The surface this nanobody covered was a patch of strands and flanking loops, rich in polar and charged side chains, on bacterial pantoate–beta-alanine ligase (AMP-forming). Every structure and binding outcome here came from a computer prediction, and none was measured.

The target sequence, possibly a single domain of the enzyme: MSSRNVYLSPEQRAQSTVLYRALQRAKALVESGERDARKIIAEMQQLIATASEAKIDYIEIVSTKDLQPIERLDGQVLIALAVYFGKARLIDNIILEISGAHVREIAALP

The starting nanobody: EVQLVESGGGVVQPGGSLRLSCVASRITVSISIMAWYRQTPGNQRDWLATIFSDGIPVYADSVKGRFTVSRDNAKNTVYLQMNSLRPEDTALYYCRDVRGNYWGQGTLVTVSS

The two are predicted to dock like this:
């Protein structure tokens, strides 16, 4: 969870958990065996759409090797998003490491 | 270019132990995803163990409890400690940088009866 809540209304603050929840949904999909980035992004978009005040800036899944979009998740990947709530732009990410069926989330450093 | 050099293979009796080493260059092992595989003639490479960048290991069921993956960050080296070796462990053993998909040349382990 990355951004400050200083400029959020109470309703926007309640909805801002959607970024974390979208990343956890993505992690759960990868842990279940999903590797198609388009399907993972679509699931994240659907979840964020339940937050009526959220406007997606971006959702990206990239390889940390070259920071380029990746179609099938393998190795070390960064899943990142940015979402507007009014004037506030909130960002969050996770890093996943994938070796065959095994998946680990590692700590991201800002 | 990334280079991975395995060593430590040899001939050992059943029940014996060996420690394999994988010395890496042009990558930093302590922040990499490193894995060990083995291959017998006519077969595909079998995954054995992975050590994730945070140092947490995972193992294939066939070697769990007998093999241990570890690393020495100062030497930029990954190890595979193999205990209670069996004839079916005879194979060419490879180290892999999972993120970059680089492989070593392999080191031969023979477990003779």
């Amino acid at each position: 969870m990355s951004s400050r809540n200083v400029y959020l209304s109470p309703e926007q603050r309640a909805q801002s958990t959607v970024l974390y929840r979208a990343l956890q949904r993505a992690k759960a999909l990868v842990e279940s065996g999903e590797r198609d980035a388009r399907k993972i992004i679509a699931e994240m978009q659907q979840l964020i759409a339940t937050a009526s005040e959220a406007k997606i800036d971006y959702i990206e899944i990239v390889s940390t090797k070259d920071l380029q979009p990746i179609e099938r998740l393998d190795g070390q990947v960064l899943i990142a998003l940015a979402v507007y709530f009014g004037k506030a732009r909130l960002i969050d990410n996770i890093i996943l490491e994938i070796s065959g069926a095994h998946v680990r989330e590692i700590a991201a450093l800002p | 270019e990334v280079q991975l050099v395995e060593s430590g293979g040899g001939v050992v009796q059943p029940g014996g132990s060996l420690r394999l080493s994988c010395v890496a260059s042009r990558i930093t092992v302590s922040i990499s995803i490193m894995a060990w595989y083995r291959q017998t003639p006519g077969n595909q490479r079998d995954w054995l163990a992975t050590i994730f960048s945070d140092g947490i290991p995972v193992y294939a069921d066939s070697v769990k409890g007998r093999f241990t993956v570890s690393r020495d960050n100062a030497k930029n080296t990954v190890y595979l400690q193999m205990n209670s070796l069996r004839p079916e462990d005879t194979a060419l053993y490879y180290c892999r940088d999972v993120r970059g998909n680089y492989w070593g040349q392999g080191t031969l382990v023979t477990v003779s009866s």

Residues are numbered sequentially along each chain, without an antibody numbering scheme. At the start, the binder's CDR2 loop lay across the target's E97, S99, H102 and R104, while CDR1 and CDR3 met near the target's Q76. Each mutant was built on, and compared with, the best design so far, called the reference.

## Mutant 1: T50V+G100D

Set against the reference, T50V+G100D was predicted to bind far worse. In CDR2, T50 had hydrogen-bonded to the target's S99, and valine has a similar shape but no hydroxyl to make that bond. In CDR3, G100 had only grazed the target's K65. An aspartate might have paired with that lysine, but the mutant had no reliable placement on the target.

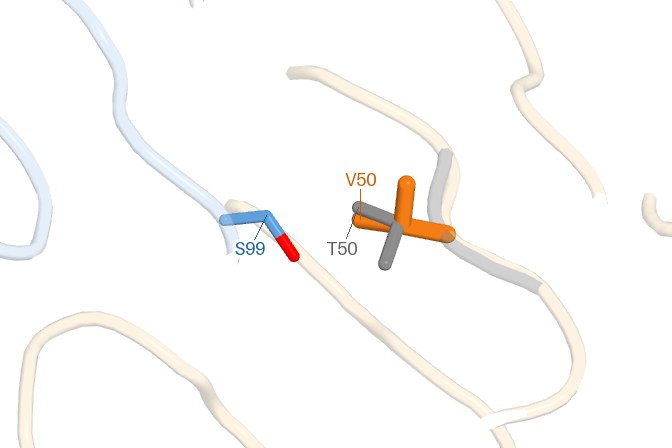
T50V near the target's S99, laid onto the reference pose, with the old side chain gray, the new one orange and target residues blue. Only one of the repeated predictions is pictured each time, with dashes for its possible hydrogen bonds; the text follows the consensus of the predictions, so the two can differ.

## Mutant 2: F52Y+V98M

F52Y+V98M was expected to show much weaker binding than the reference, and its position was uncertain. F52 had sat at the center of the interface, against the target's E97, S99, H102 and R104, where an extra hydroxyl may not fit. Methionine also lengthened a CDR3 side chain that had just brushed the target's I98 and S99.

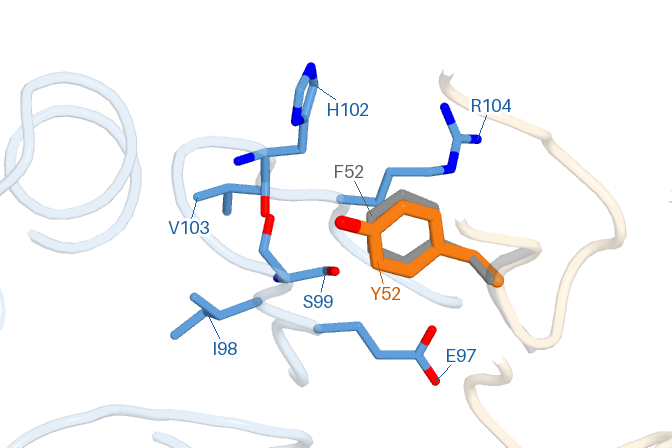
F52Y on the reference pose, with the target's E97, S99, H102 and R104.

## Mutant 3: I33H+R99K

The binder with I33H+R99K was a far weaker predicted hit, with no trustworthy pose. In CDR1, I33 had rested on the target's G75, Q76 and E97, and in CDR3, R99 had hydrogen-bonded to that same Q76. Histidine replaced a greasy branch with a polar ring, while lysine kept the charge but lacked arginine's flat, hydrogen-bonding tip.

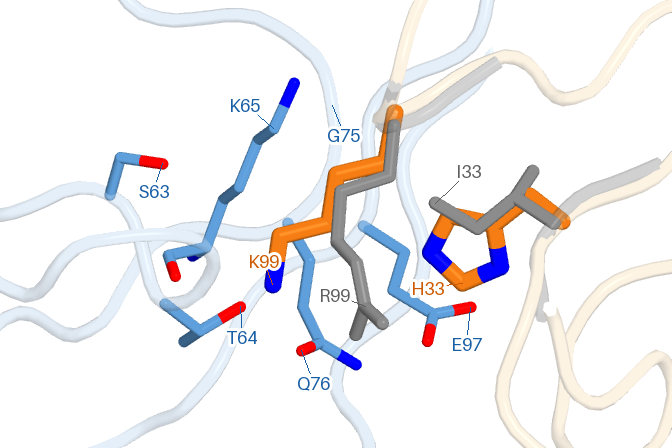
I33H+R99K on the reference pose, around the target's G75, Q76 and E97.

## Mutant 4: F52P+Y102L

Next to the reference, F52P+Y102L came out far inferior in predicted binding and could not be placed with confidence. Proline removed the binder's central aromatic ring and probably strained the CDR2 backbone. The binder's Y102, in CDR3, had made no lasting contact, so F52P was the likelier culprit.

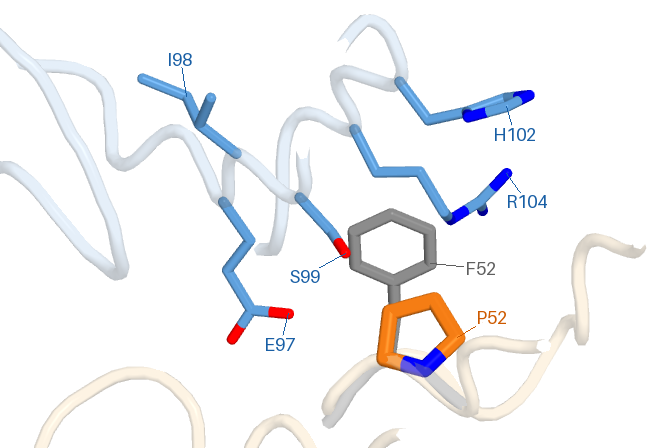
F52P on the reference pose, facing the target's E97, S99, H102 and R104.

## Mutant 5: I33M+S53A+D54S

I33M+S53A+D54S would presumably bind much more weakly than the reference, and no clear binding mode emerged. In CDR2, S53 had held the target's E97 through both backbone and side chain, and D54 had formed a salt bridge with the target's R104. The swaps removed that hydroxyl and that charge, and made the binder's position 33 more flexible.

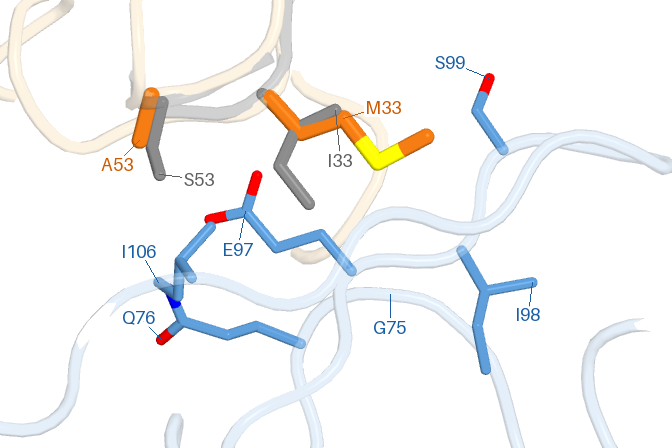
I33M+S53A on the reference pose, near the target's G75, Q76 and E97.

## Mutant 6: T50K+S53A+R99Y

T50K+S53A+R99Y made a much poorer predicted hit, without a dependable pose. It altered the binder's hydrogen-bond partners for the target's S99, E97 and Q76 all at once. A long, charged lysine also seemed an awkward fit where a small threonine had nestled.

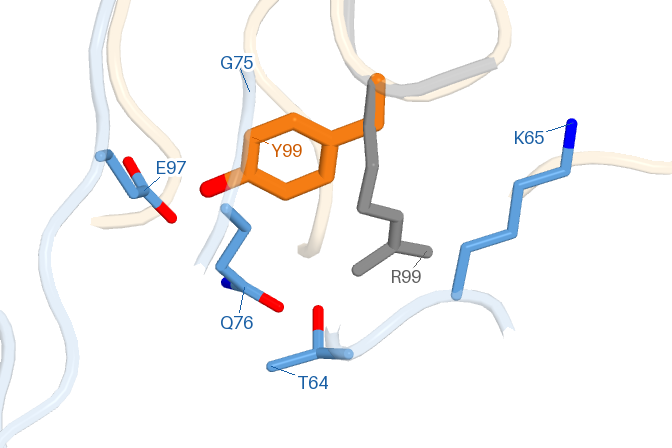
R99Y on the reference pose, beside the target's T64, K65 and Q76.

## Mutant 7: S53A+I56Y+G100S

Against the reference, modelled binding for S53A+I56Y+G100S was far inferior, and its placement was doubtful. The hydroxyl that had reached the target's E97 was gone again. In CDR2, I56 had leaned on the target's R104, where tyrosine may have been too bulky. The effect of serine near the target's K65 could not be separated out.

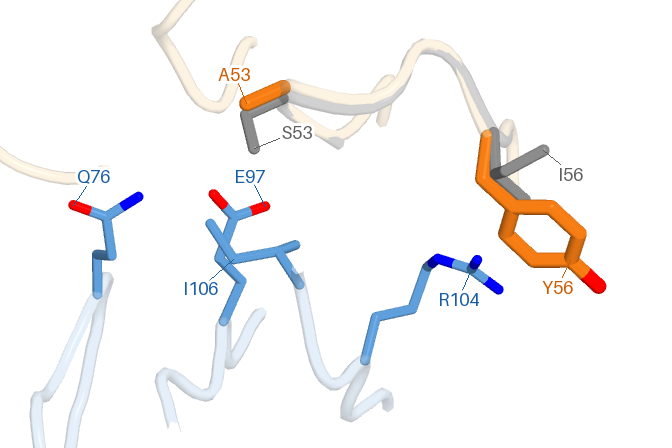
S53A+I56Y on the reference pose, with the target's E97 and R104.

## Mutant 8: V58E+V98I+G100T

V58E+V98I+G100T was expected to bind far more weakly and found no convincing pose. V58, in CDR2, had joined the framework's W47 against the target's H102. Putting a charge into that snug contact was plausibly costly, though the two CDR3 swaps at the edge may have contributed.

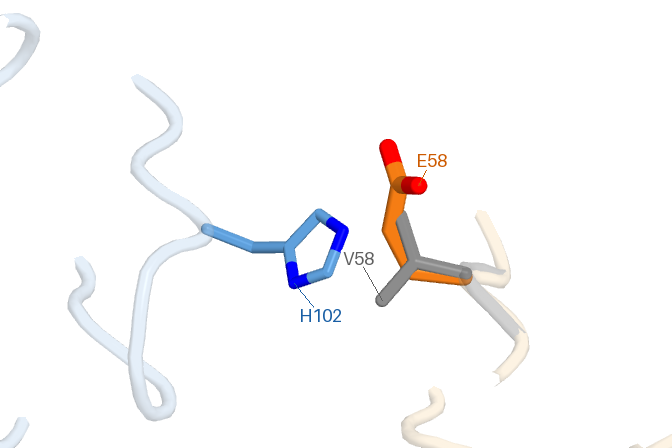
V58E on the reference pose, next to the target's H102.

## Mutant 9: I56Y+R99Y

The binder with I56Y+R99Y was a much weaker computed hit, and where it sat was unclear. Broad rings replaced the isoleucine on the target's R104 and the arginine on its Q76. Tyrosine can hydrogen-bond, but probably not with the geometry that arginine offered.

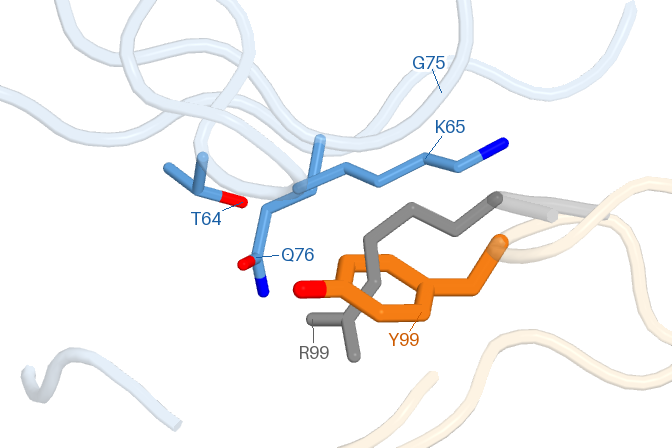
R99Y with the target's T64, K65, G75 and Q76.

## Mutant 10: I33V+I56P+V98G

Compared with the reference, I33V+I56P+V98G fell far short in predicted binding, with no firm placement. Valine trimmed the side chain lying on the target's G75, Q76 and E97. Proline constrained CDR2 by the target's R104 and glycine loosened CDR3, so loop shape may have suffered along with packing.

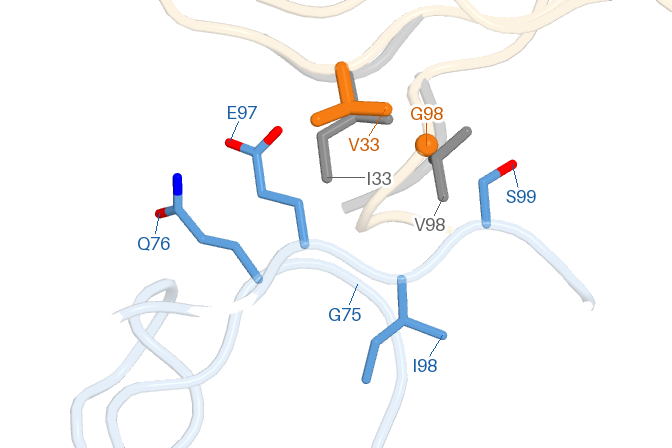
I33V+V98G on the reference pose, near the target's Q76, E97, I98 and S99.

## Mutant 11: I33S+R99K

I33S+R99K would presumably bind more weakly than the reference. The predicted drop was milder than in mutant 3, though the pose was still unreliable. Serine offered little of isoleucine's packing surface, and lysine again replaced the arginine that had held the target's Q76. The contacts did not explain the smaller loss.

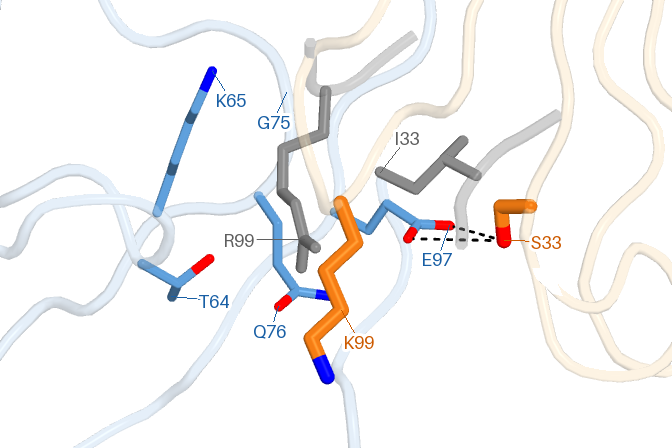
I33S+R99K around the target's G75, Q76 and E97.

## Mutant 12: I31L+Y102L

I31L+Y102L was a stronger predicted hit and became the reference. Neither old residue had touched the target consistently. Now L31, in CDR1, grazed the target's Q76, while the binder's L102 stayed clear. Elsewhere, D54 settled against the target's I106, and R99 gained hydrogen bonds to the backbone and side chain of the target's T64.

The benefit was probably indirect, from a small shift in how the loops sat. Y102L's presence here also strengthened the case against F52P in mutant 4.

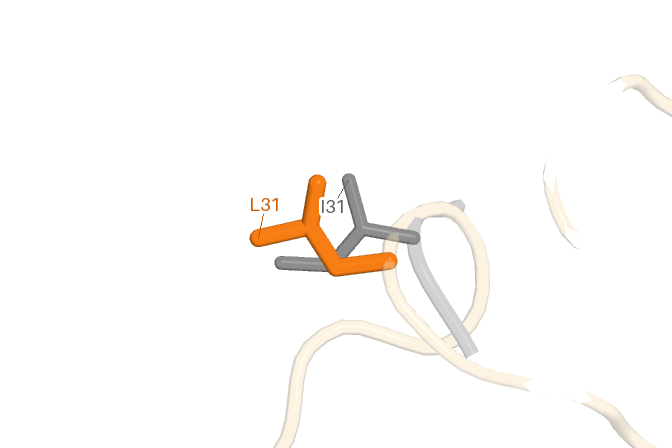
I31L, with no target residue close enough to be drawn.

## Mutant 13: S32T+G100A

Set against the new reference, S32T+G100A was superior in predicted binding, and both swaps were carried forward. In CDR1, T32 brushed the target's Q76, where serine had made no regular contact, and L31 gained a backbone hydrogen bond to that glutamine.

However, A100 only skimmed the target's K65, losing a backbone hydrogen bond that G100 made in the reference. R99 also lost its hydrogen bonds to the target's T64 and Q76. The contacts alone did not account for the gain.

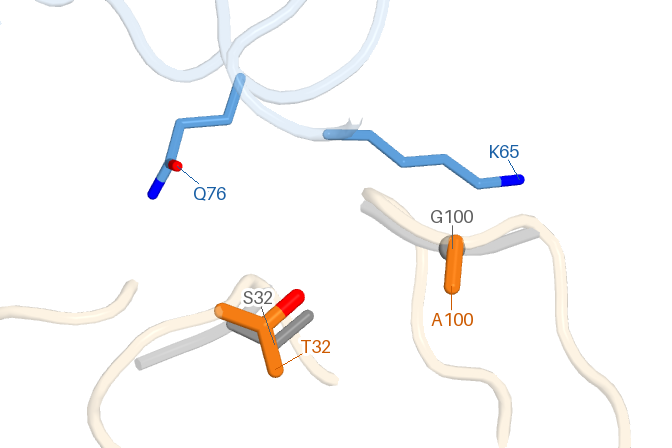
S32T+G100A with the target's Q76 and K65.

## Mutant 14: F52Y+V58I

F52Y+V58I was expected to bind much more weakly than the reference and lacked a credible pose. Both swaps slightly enlarged side chains touching the target's H102. This second loss involving F52Y suggested a tight fit at the center, although that swap was never tried alone.

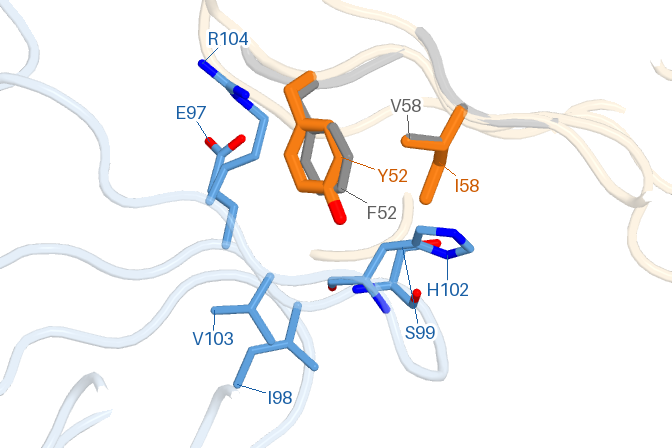
F52Y+V58I on the reference pose, around the target's S99, H102 and R104.

## Mutant 15: I56V+V98L+A100H

The binder with I56V+V98L+A100H was a stronger predicted hit and took over as the reference. V56 kept the contact with the target's R104. L98 rested on the target's S99, whereas valine had only skirted its G75 and I98. H100 turned a glancing touch on the target's K65 into real packing, and R99 regained its hydrogen bonds to the target's T64 and lay against it.

Fuller CDR3 packing may explain the gain, but no single swap could be credited. Size alone was no guarantee, since methionine and isoleucine at the binder's position 98 had appeared in losing mutants.

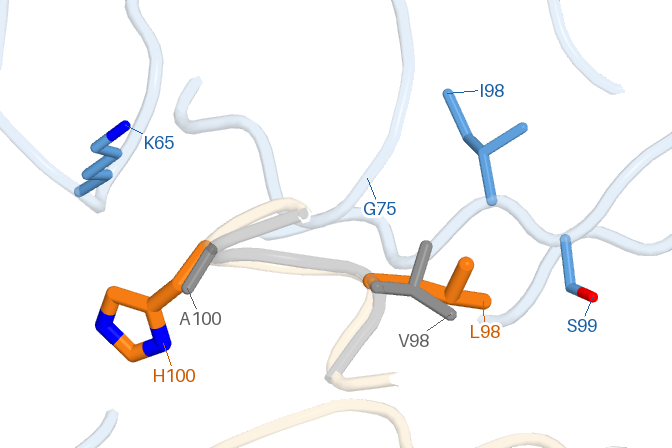
V98L+A100H with the target's K65, G75, I98 and S99.

## Mutant 16: V58G+H100G

Next to that reference, V58G+H100G was far inferior in modelled binding, with no secure position. The glycines removed the side chains lying on the target's H102 and K65. Earlier references had managed with G100, which pointed toward V58G as the more damaging swap.

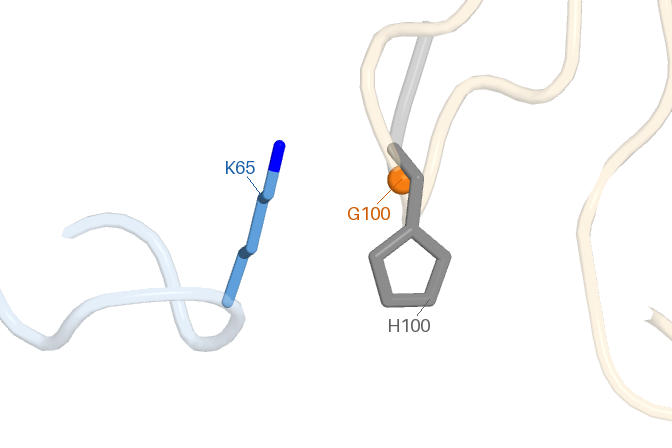
H100G beside the target's K65.

## Mutant 17: F52E+S53N+R99T

F52E+S53N+R99T would presumably bind far more weakly, and its pose could not be trusted. Glutamate replaced the central ring with a negative charge near the target's E97, and asparagine changed that residue's hydrogen-bond partner. Threonine was probably too short to bridge the target's T64 and Q76 as arginine had.

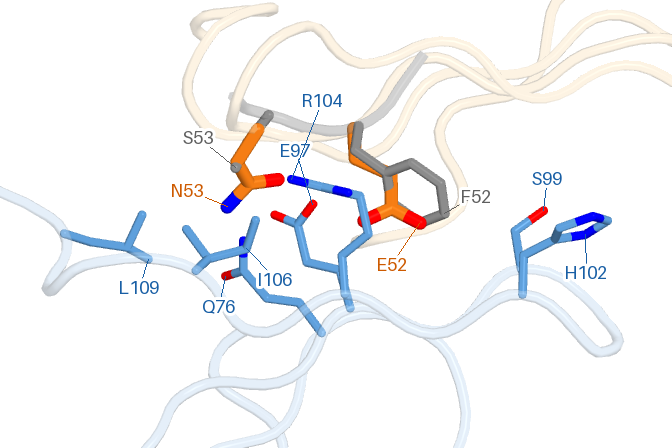
F52E+S53N on the reference pose, near the target's E97, S99, H102 and R104.

## The final design

Mutant 15 was the best overall, with a confidently modelled interface and far better predicted binding than the start. It carried I31L+S32T+I56V+V98L+G100H+Y102L, and its L31 also lay against the target's P110.

The final sequence: EVQLVESGGGVVQPGGSLRLSCVASRITVSLTIMAWYRQTPGNQRDWLATIFSDGVPVYADSVKGRFTVSRDNAKNTVYLQMNSLRPEDTALYYCRDLRHNLWGQGTLVTVSS

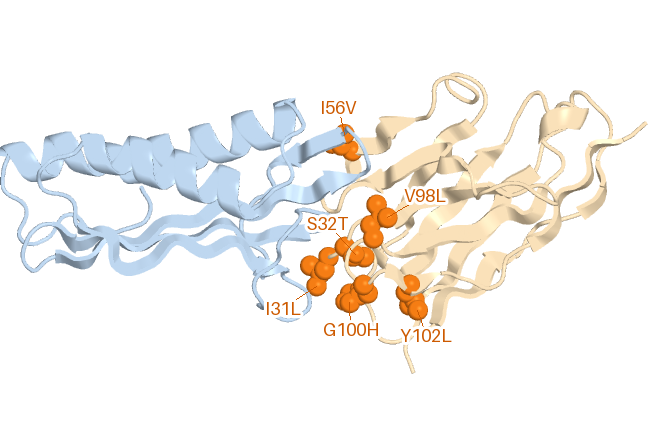
The final complex, target pale blue and binder pale orange, with side chains that differ from the start as orange spheres.

## What this target wants

The predictions favored a binder with phenylalanine at 52, small hydroxyl side chains at 50 and 53 for the target's S99 and E97, and aspartate at 54 for its R104. They also favored isoleucine at 33, valine at 58 beside W47 on the target's H102, and arginine at 99 reaching the target's T64 and Q76. Every mutant that changed one of these positions lost, although swaps always came in groups and W47 was never varied.

The predicted gains came around the binder's rim, from combinations of leucine at 31, 98 and 102, threonine at 32, a compact valine at 56 and histidine at 100 against the target's K65. The predictions argued for tuning that edge while avoiding new charges, extra bulk, proline or glycine in the closely packed center, and for keeping the side chains that supply its hydrogen bonds.